Tuning an antibody Fv against a response regulator receiver domain

The target is a response regulator receiver domain-containing protein from Bacteroidota: MNKHSSLNILLADDDAIDRELFIEGINHTGITYTINEVENGEQVLSYLSGGIEKPDLIILDLNMPVKDGRSTLKELKNQDQFKRIPVVIMSTSNSKFDIALAYDNGANLFVVKPDDFKELVHLLTSLFSVFSPSLHLLRHHN

The starting Fv, numbered sequentially along each chain: VH: EVTLKESGPALVKPTQTLTLTCTFSGFSLSHGARNLGWIRQPPGKALEWLANISGDDNKAYNPSLKNRLTISKDTSKNQVVLTMTNMDPVDTATYYCARVAFRRFHVWGQGTMVTVSS VL: DIQMTQSPSSLSASVGDRVTITCLASEDIDEYLAWYQQKPGKAPKLLIYAADFLKSGVPSRFSGSGSGTDYTLTISSLQPEDFATYYCQQTYSKNGTFGGGTKVEIK

Folding the sequences together gives this model.
Amino acid sequence: MNKHSSLNILLADDDAIDRELFIEGINHTGITYTINEVENGEQVLSYLSGGIEKPDLIILDLNMPVKDGRSTLKELKNQDQFKRIPVVIMSTSNSKFDIALAYDNGANLFVVKPDDFKELVHLLTSLFSVFSPSLHLLRHHN
Amino acid sequence: EVTLKESGPALVKPTQTLTLTCTFSGFSLSHGARNLGWIRQPPGKALEWLANISGDDNKAYNPSLKNRLTISKDTSKNQVVLTMTNMDPVDTATYYCARVAFRRFHVWGQGTMVTVSS
Amino acid sequence: DIQMTQSPSSLSASVGDRVTITCLASEDIDEYLAWYQQKPGKAPKLLIYAADFLKSGVPSRFSGSGSGTDYTLTISSLQPEDFATYYCQQTYSKNGTFGGGTKVEIK
């Protein structure tokens, strides 16, 4: 735990304001993290294939140009090397179809982006209590 | 990068209808809680909020002006349109559009000056 | 609508001075308050949101505080680029309202 207490996050979202708000929200939670940002699903796949240490968690938006989050999720979960990385969908969509499809394709959680900053901080606090430092213990299961 | 640009007439006669267009890039208003808003500022005076529109097509208007304002969007063109009826010289102002998040204005256009005069 | 009363309407200060601007809401807004900076001829820029959170890239000499109805923007050591007009905005309601502004001028 002490050596690997930092949560390594890959954030995929084409909207620079939404990425800024996520980062400011997570800073408010007080967790220790590192974050890398990408803007579409092709960049998610390029990042993961680039030989960089795999993230502990992927935060994935659905509506992105070039390659959307729906296609990205499906591709990630169909690849043995990536399928075990937890994926949280964080999207402006509240469509029951999108939610069902995300879970069918192996999303670990679907979150509708809040429209309130205090609500975002509460959500992220709750989310990251589930992804506590014990994620580093899972490296022995990779 | 999020960018916004206002366009419309620089001069409007009293009683005419003003139509302003905000062309934006770097985000989508097709769905969800994402918002774009309009704000005006008379020369040398304070900011005044006019209207917002969300990705879910939820609209809000300044109550003192609501009978004069209409906001709409064309997501295929990345445009939001504000219409303000019955213009008067007191409506002379710089008009801004802005990306709204959590009811605050994160990124602003450069603004367009509208003068209402005979 | 929630009324926002901002004071002072203007002030004169020297580089290096500590500057304090206040904003009073007509009802409790639960720290849903934003601060904007506007330089002449330019659009406003967001500085602070949720009463005391600095937007990314804003210098640490800016700080916000307050609760309930009473809110304050502080510039701990005024710099030449800080001469501007400052506005508060309540973000508690969908019909967010601005304060009247505070013009900070060089002494």

All structures and binding effects described here are computed predictions, not measurements.

Can VH H106D with VL Y32W and A50K be regarded as beneficial?

Prediction: No, it is highly detrimental. In the starting design, VH H106 rests on target I17 and L21, VL Y32 hydrogen-bonds to target D116, and VL A50 meets target F117. Charges beside hydrophobic residues may be the trouble, but the mutant cannot be placed reliably.

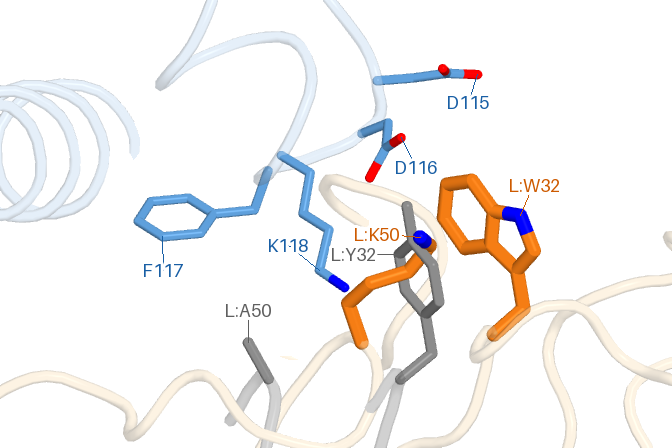
VL Y32W and A50K near target D116, F117 and K118, with old side chains gray, new ones orange and target residues blue. Dashes in these pictures mark polar contacts in a single prediction; the discussion ignores those that don't recur across predictions.

What is the verdict on VH R99L and R104M with VL D30W?

Prediction: Very detrimental. Leucine keeps VH R99's contact with target I17 but loses its salt bridges to D15 and D18. VL W30 cannot pair charges with target K118, though VL E31 steps in. VH R104 was only grazing the target, so lost charge pairing at the other sites is the likelier cause.

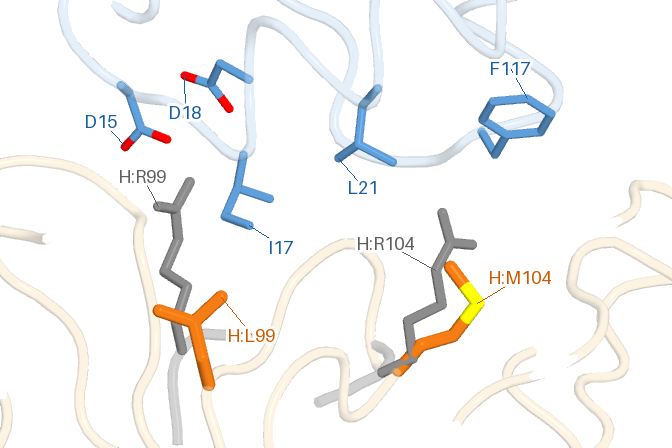
VH R99L and R104M near target D15, I17, D18, L21 and F117.

Is binding lost with VH R34N plus VL Y32F and F53L?

Prediction: Yes, it declines steeply, and no dependable binding mode emerges. Neutral asparagine cannot replace VH R34's salt bridges to target D13, D15, D18 and D61. The VL substitutions also remove the hydroxyl bonded to target D116 and the ring against target H28, so the blame may be shared.

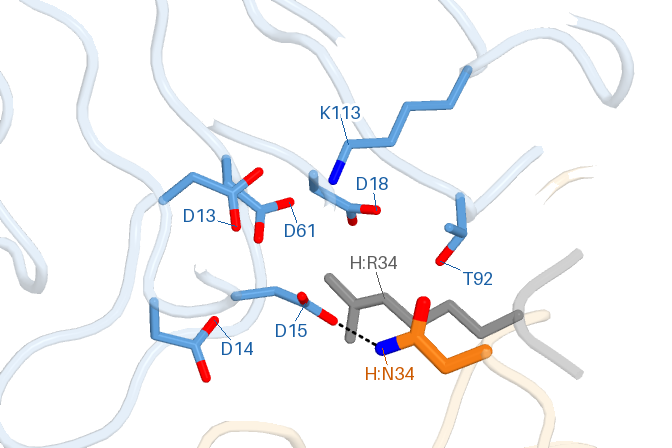
VH R34N among target D13, D14, D15, D18 and D61.

Is binding lower or higher after VH S28L, A33L and H106Y?

Prediction: Higher, and this mutant becomes the running best. VH Y106 keeps histidine's contacts with target I17 and L21, reaches E20 and hydrogen-bonds to E24. VH L33 settles against target T92, and VH R34 gains a salt bridge to target D14, while VH L28 makes no lasting contact. Fuller packing plausibly explains the gain.

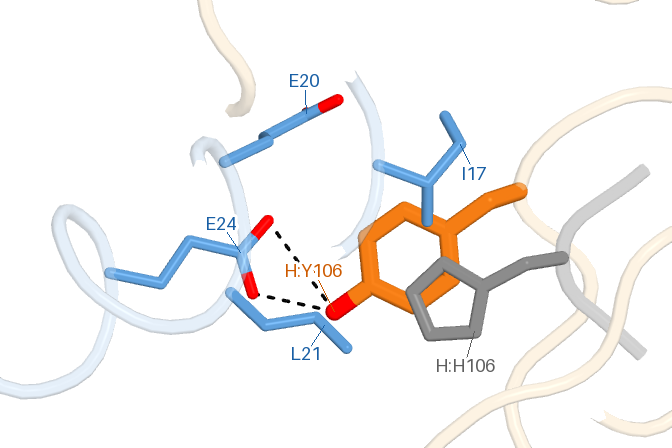
VH H106Y against target I17, E20, L21 and E24.

Do VH R34D and F102Y with VL Y49Q compromise binding relative to the running best?

Prediction: Yes, severely. VH D34 loses arginine's hold on the target's aspartate cluster, which probably repels it. VL Q49 keeps target F117 but lets go of E24. VH Y102 retains phenylalanine's contacts and adds a hydrogen bond to the target P114 backbone, without rescuing the mutant.

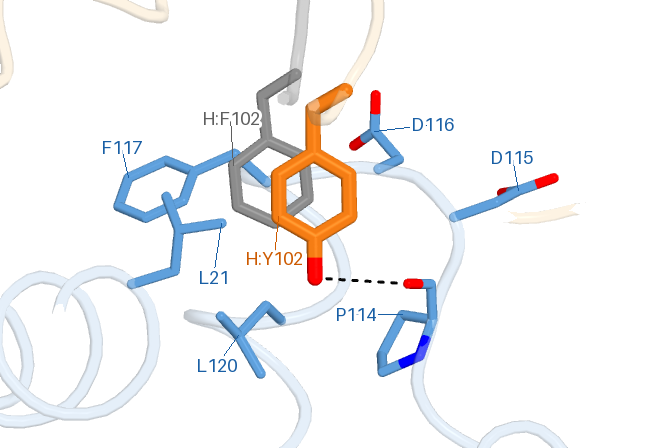
VH F102Y near target L21, P114, F117 and L120.

Are VH R34P and Y106I with VL D30L worth making?

Prediction: Probably not; binding falls sharply, and the docking is uncertain. These nonpolar replacements cannot form VH R34's salt bridges, VH Y106's hydrogen bond to target E24 or VL D30's salt bridge to target K118. Proline may also distort CDR-H1.

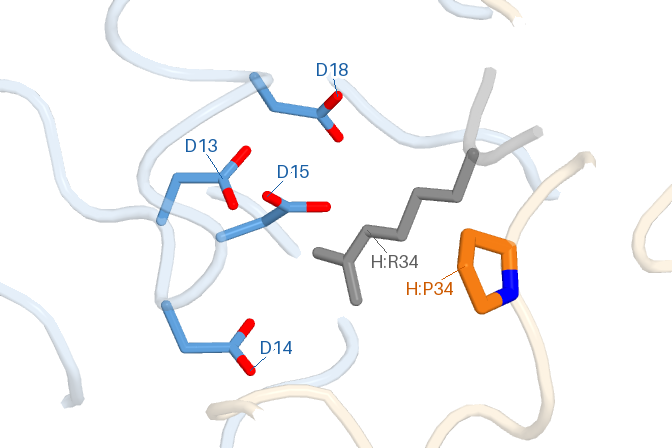
VH R34P beside target D13, D14, D15 and D18.

Can VH L33A and Y106H with VL Y32K be considered beneficial?

Prediction: No, the combination is detrimental. VH H106 gives up target E20 and E24, and VL K32 still touches target D116 but lacks tyrosine's hydrogen bond. These losses seem to outweigh new contacts, including a backbone hydrogen bond from VH A33 to target T92.

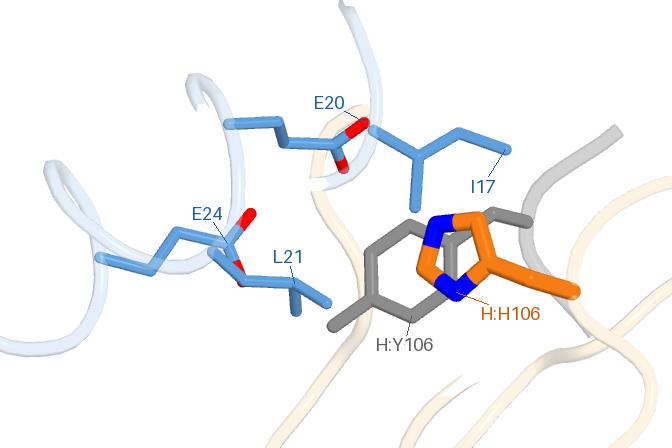
VH Y106H near target I17, E20, L21 and E24.

What is the verdict on VH H31N, G32S and L36I?

Prediction: Beneficial, and all three are carried forward. VH residue 31 shifts from target N63 to T92, VH S32 only brushes T92 as glycine did, and VH residue 36 stays off the target. VH R34 even loses its salt bridge to target D15. The contacts do not explain the gain; a change in loop shape might.

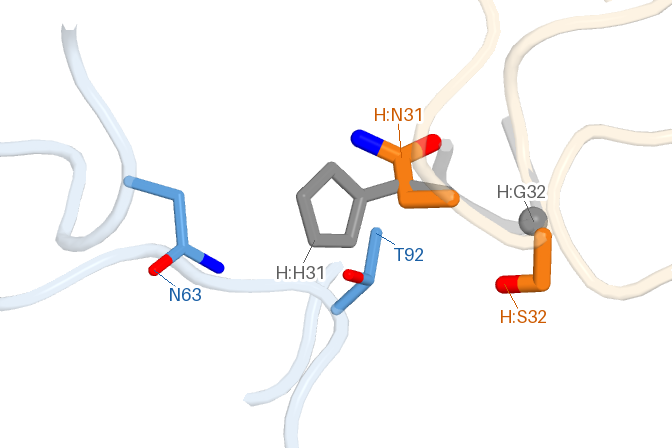
VH H31N and G32S near target N63 and T92.

Is binding lost with VH N58D and Y106H plus VL Y32K?

Prediction: Yes, it declines. VH H106 hydrogen-bonds to target E20 but no longer reaches E24. VL K32 trades tyrosine's hydrogen bond and packing for a salt bridge to target D116, and VH residue 58 remains outside the interface. The smaller ring at VH 106 is again a suspect, though again accompanied by the lysine.

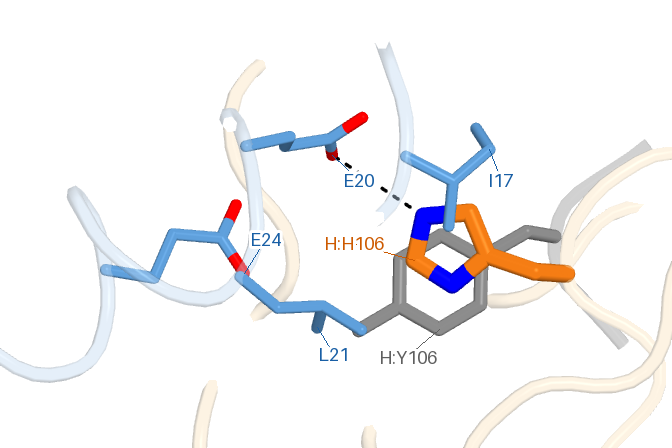
VH Y106H alongside target I17, E20, L21 and E24.

Is binding lower or higher after VH F27N and F102Y with VL F53L?

Prediction: Much lower. VH N27 loses a faint contact with target D15, VH Y102 adds target P114 to its neighbors, and VL L53 still meets target H28. However, the Fv shifts, taking VH N31 and L33 off target T92. That movement may matter more than the local changes.

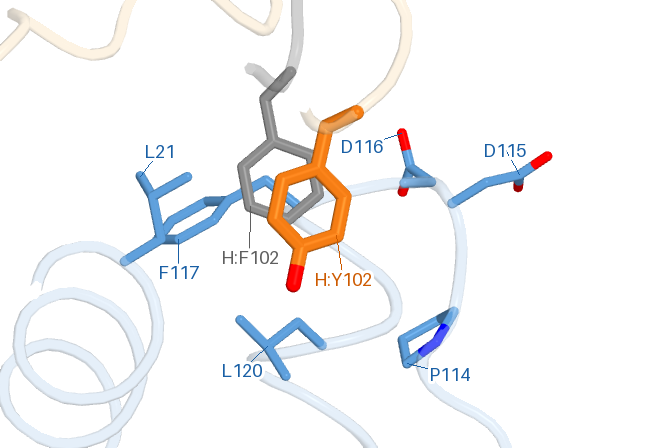
VH F102Y among target L21, P114, D115, D116, F117 and L120.

Does VH R104M with VL F53V and N95R compromise binding relative to the running best?

Prediction: No, it is an improvement and becomes the running best. The smaller VL V53 keeps target H28 and adds E24. VH M104 surrenders a salt bridge to target E24, which VH Y106 also releases, but VH R34 regains target D15 and D61. VL residue 95 has no lasting contact either way. Better seating or extra VL positive charge could contribute, but no substitution is isolated.

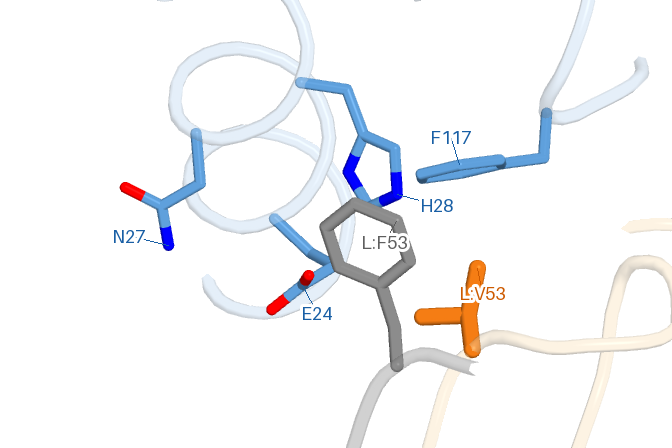
VL F53V near target E24, N27, H28 and F117.

Would VH N31S and R99N with VL D30W be worthwhile?

Prediction: Probably not; a large drop in binding is expected. VH N99 keeps target I17 without the salt bridges to D15 and D18, VL W30 merely skims target K118, and VH S31 leaves target T92. Like leucine earlier, asparagine cannot supply the charge that VH 99 appears to need, although both come with VL D30W.

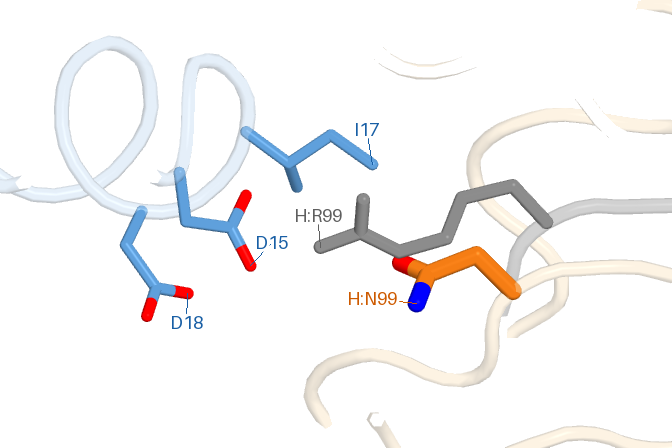
VH R99N beside target D15, I17 and D18.

Can VH L28F, L33R and F102Y be regarded as beneficial?

Prediction: No, they are strongly detrimental. VH F28 exchanges contact with target P65 for a backbone hydrogen bond to D14, VH R33 forms a salt bridge to target D115, and VH Y102 keeps the same neighbors. VH N31 loses target T92, but the contacts hardly explain such a fall. VH F102Y recurs in poor mutants, suggesting that its hydroxyl is costly to bury.

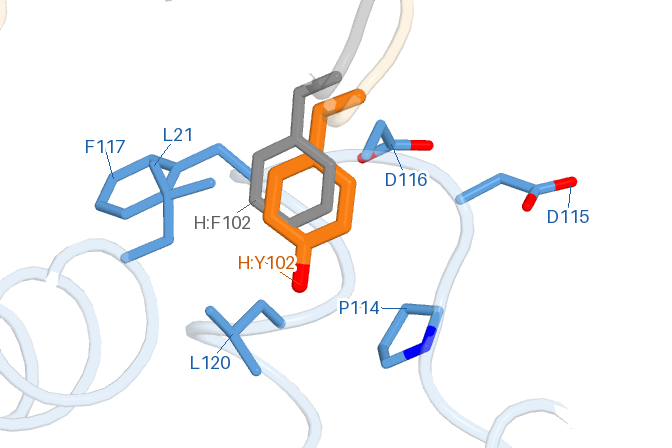
VH F102Y against target L21, D115, D116, F117 and L120.

What is the verdict on VH L28S and R103Y with VL Y32K?

Prediction: Neutral, so the running best stands. VH S28 leaves target P65. VH Y103 turns a salt bridge with target D115 into a hydrogen bond, while VL K32 does the reverse at target D116, and the trades may cancel. Tolerance of this lysine points toward VH Y106H in the earlier declines.

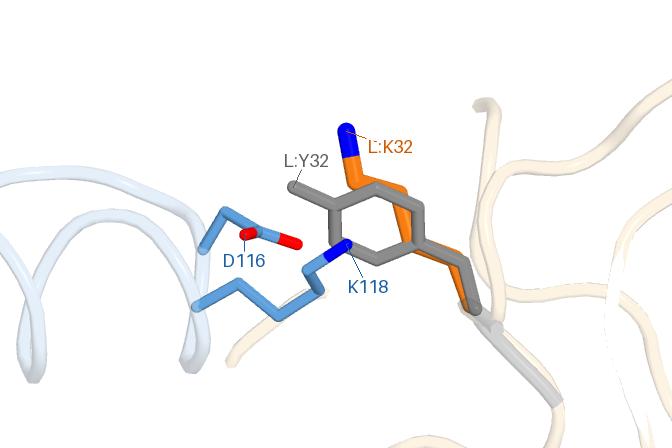
VL Y32K near target D116 and K118.

Is binding lost with VH L33A and Y106H plus VL Y32F?

Prediction: Yes, it declines greatly. VH A33 holds target T92 but not K113 or D115, VH H106 loses target E20, and VL F32 loses both the hydrogen bond to target D116 and contact with K118. New contacts from VH F27 and L28 apparently cannot compensate.

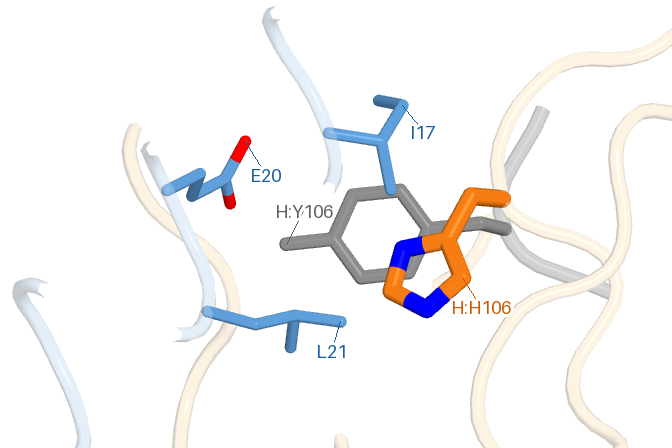
VH Y106H next to target I17, E20 and L21.

Is binding lower or higher after VH R99E with VL Y49L and V53T?

Prediction: Far lower. VH E99 replaces arginine's salt bridges with a negative charge near target D15, probably the main penalty. VL L49 keeps target F117 but loses L21, and VL T53 hydrogen-bonds to target H28 while exchanging E24 for F117.

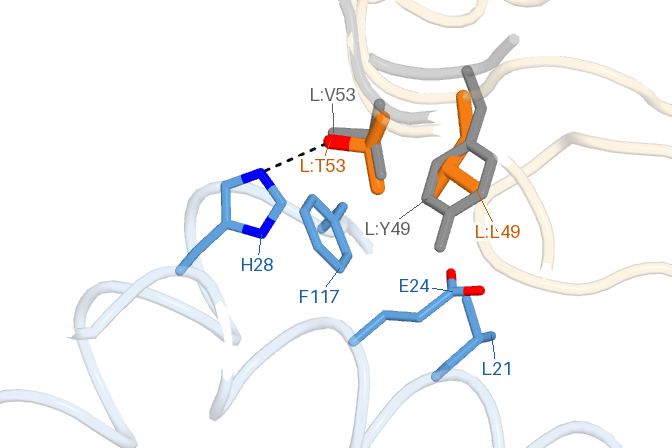
VL V53T and Y49L near target L21, E24, H28 and F117.

Do VH R99S and Y106S with VL Y49I compromise binding relative to the running best?

Prediction: Yes, heavily, leaving no trustworthy model of the complex. Short, neutral serines seem poorly suited to replace VH R99's pairing with target D15 and D18 or VH Y106's coverage of target I17, E20 and L21. VL Y49I also removes a ring that lay against target L21 and F117.

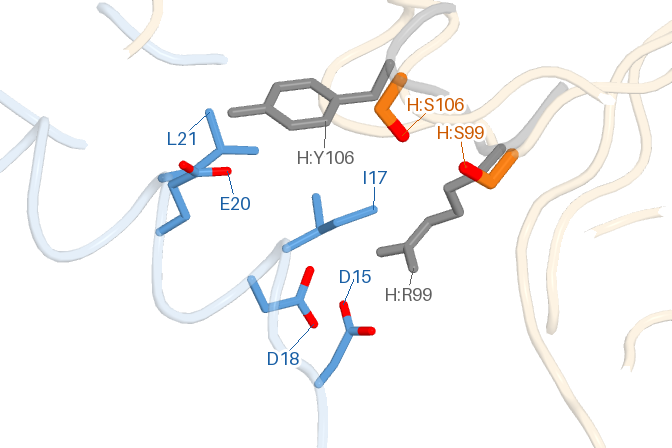
VH Y106S and R99S, overlaid on the running best's pose, near target D15, I17, D18, E20 and L21.

The best design overall, predicted to bind far better than the start, carries VH S28L, H31N, G32S, A33L, L36I, R104M and H106Y with VL F53V and N95R: VH: EVTLKESGPALVKPTQTLTLTCTFSGFLLSNSLRNIGWIRQPPGKALEWLANISGDDNKAYNPSLKNRLTISKDTSKNQVVLTMTNMDPVDTATYYCARVAFRMFYVWGQGTMVTVSS VL: DIQMTQSPSSLSASVGDRVTITCLASEDIDEYLAWYQQKPGKAPKLLIYAADVLKSGVPSRFSGSGSGTDYTLTISSLQPEDFATYYCQQTYSKRGTFGGGTKVEIK

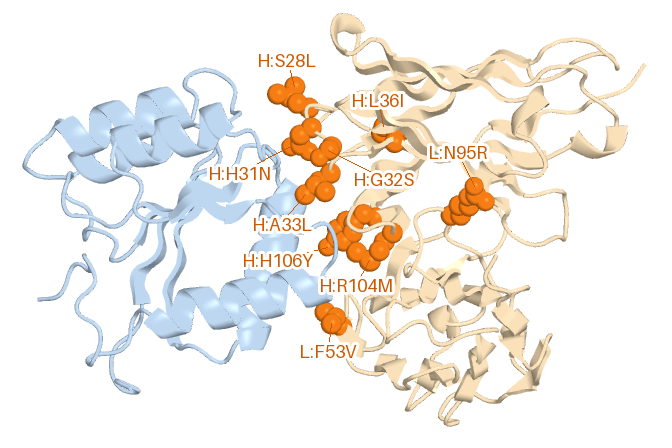
The whole final complex, with the target pale blue, the binder pale orange and side chains that differ from the start as orange spheres.

Because the substitutions come in groups, preferences at single positions are inferences. The predictions favor arginines at VH 34 and 99, facing the acidic cluster of target D13, D14, D15, D18 and D61. They favor phenylalanine at VH 102 against target L21, F117 and L120, and tyrosine at VH 106, whose ring covers target I17 and L21 while its hydroxyl can reach a glutamate.

Around that core, the favored design places VH L33 and N31 on target T92, VL D30 opposite target K118, VL Y49 on target L21 and F117, and a compact VL V53 by target H28. VL 32 appears to suit a polar partner for target D116, either tyrosine or, in some settings, lysine. The predictions argue against neutralizing or reversing either key arginine, adding a hydroxyl at VH 102, shrinking VH Y106, or replacing VL D30 with a hydrophobic side chain.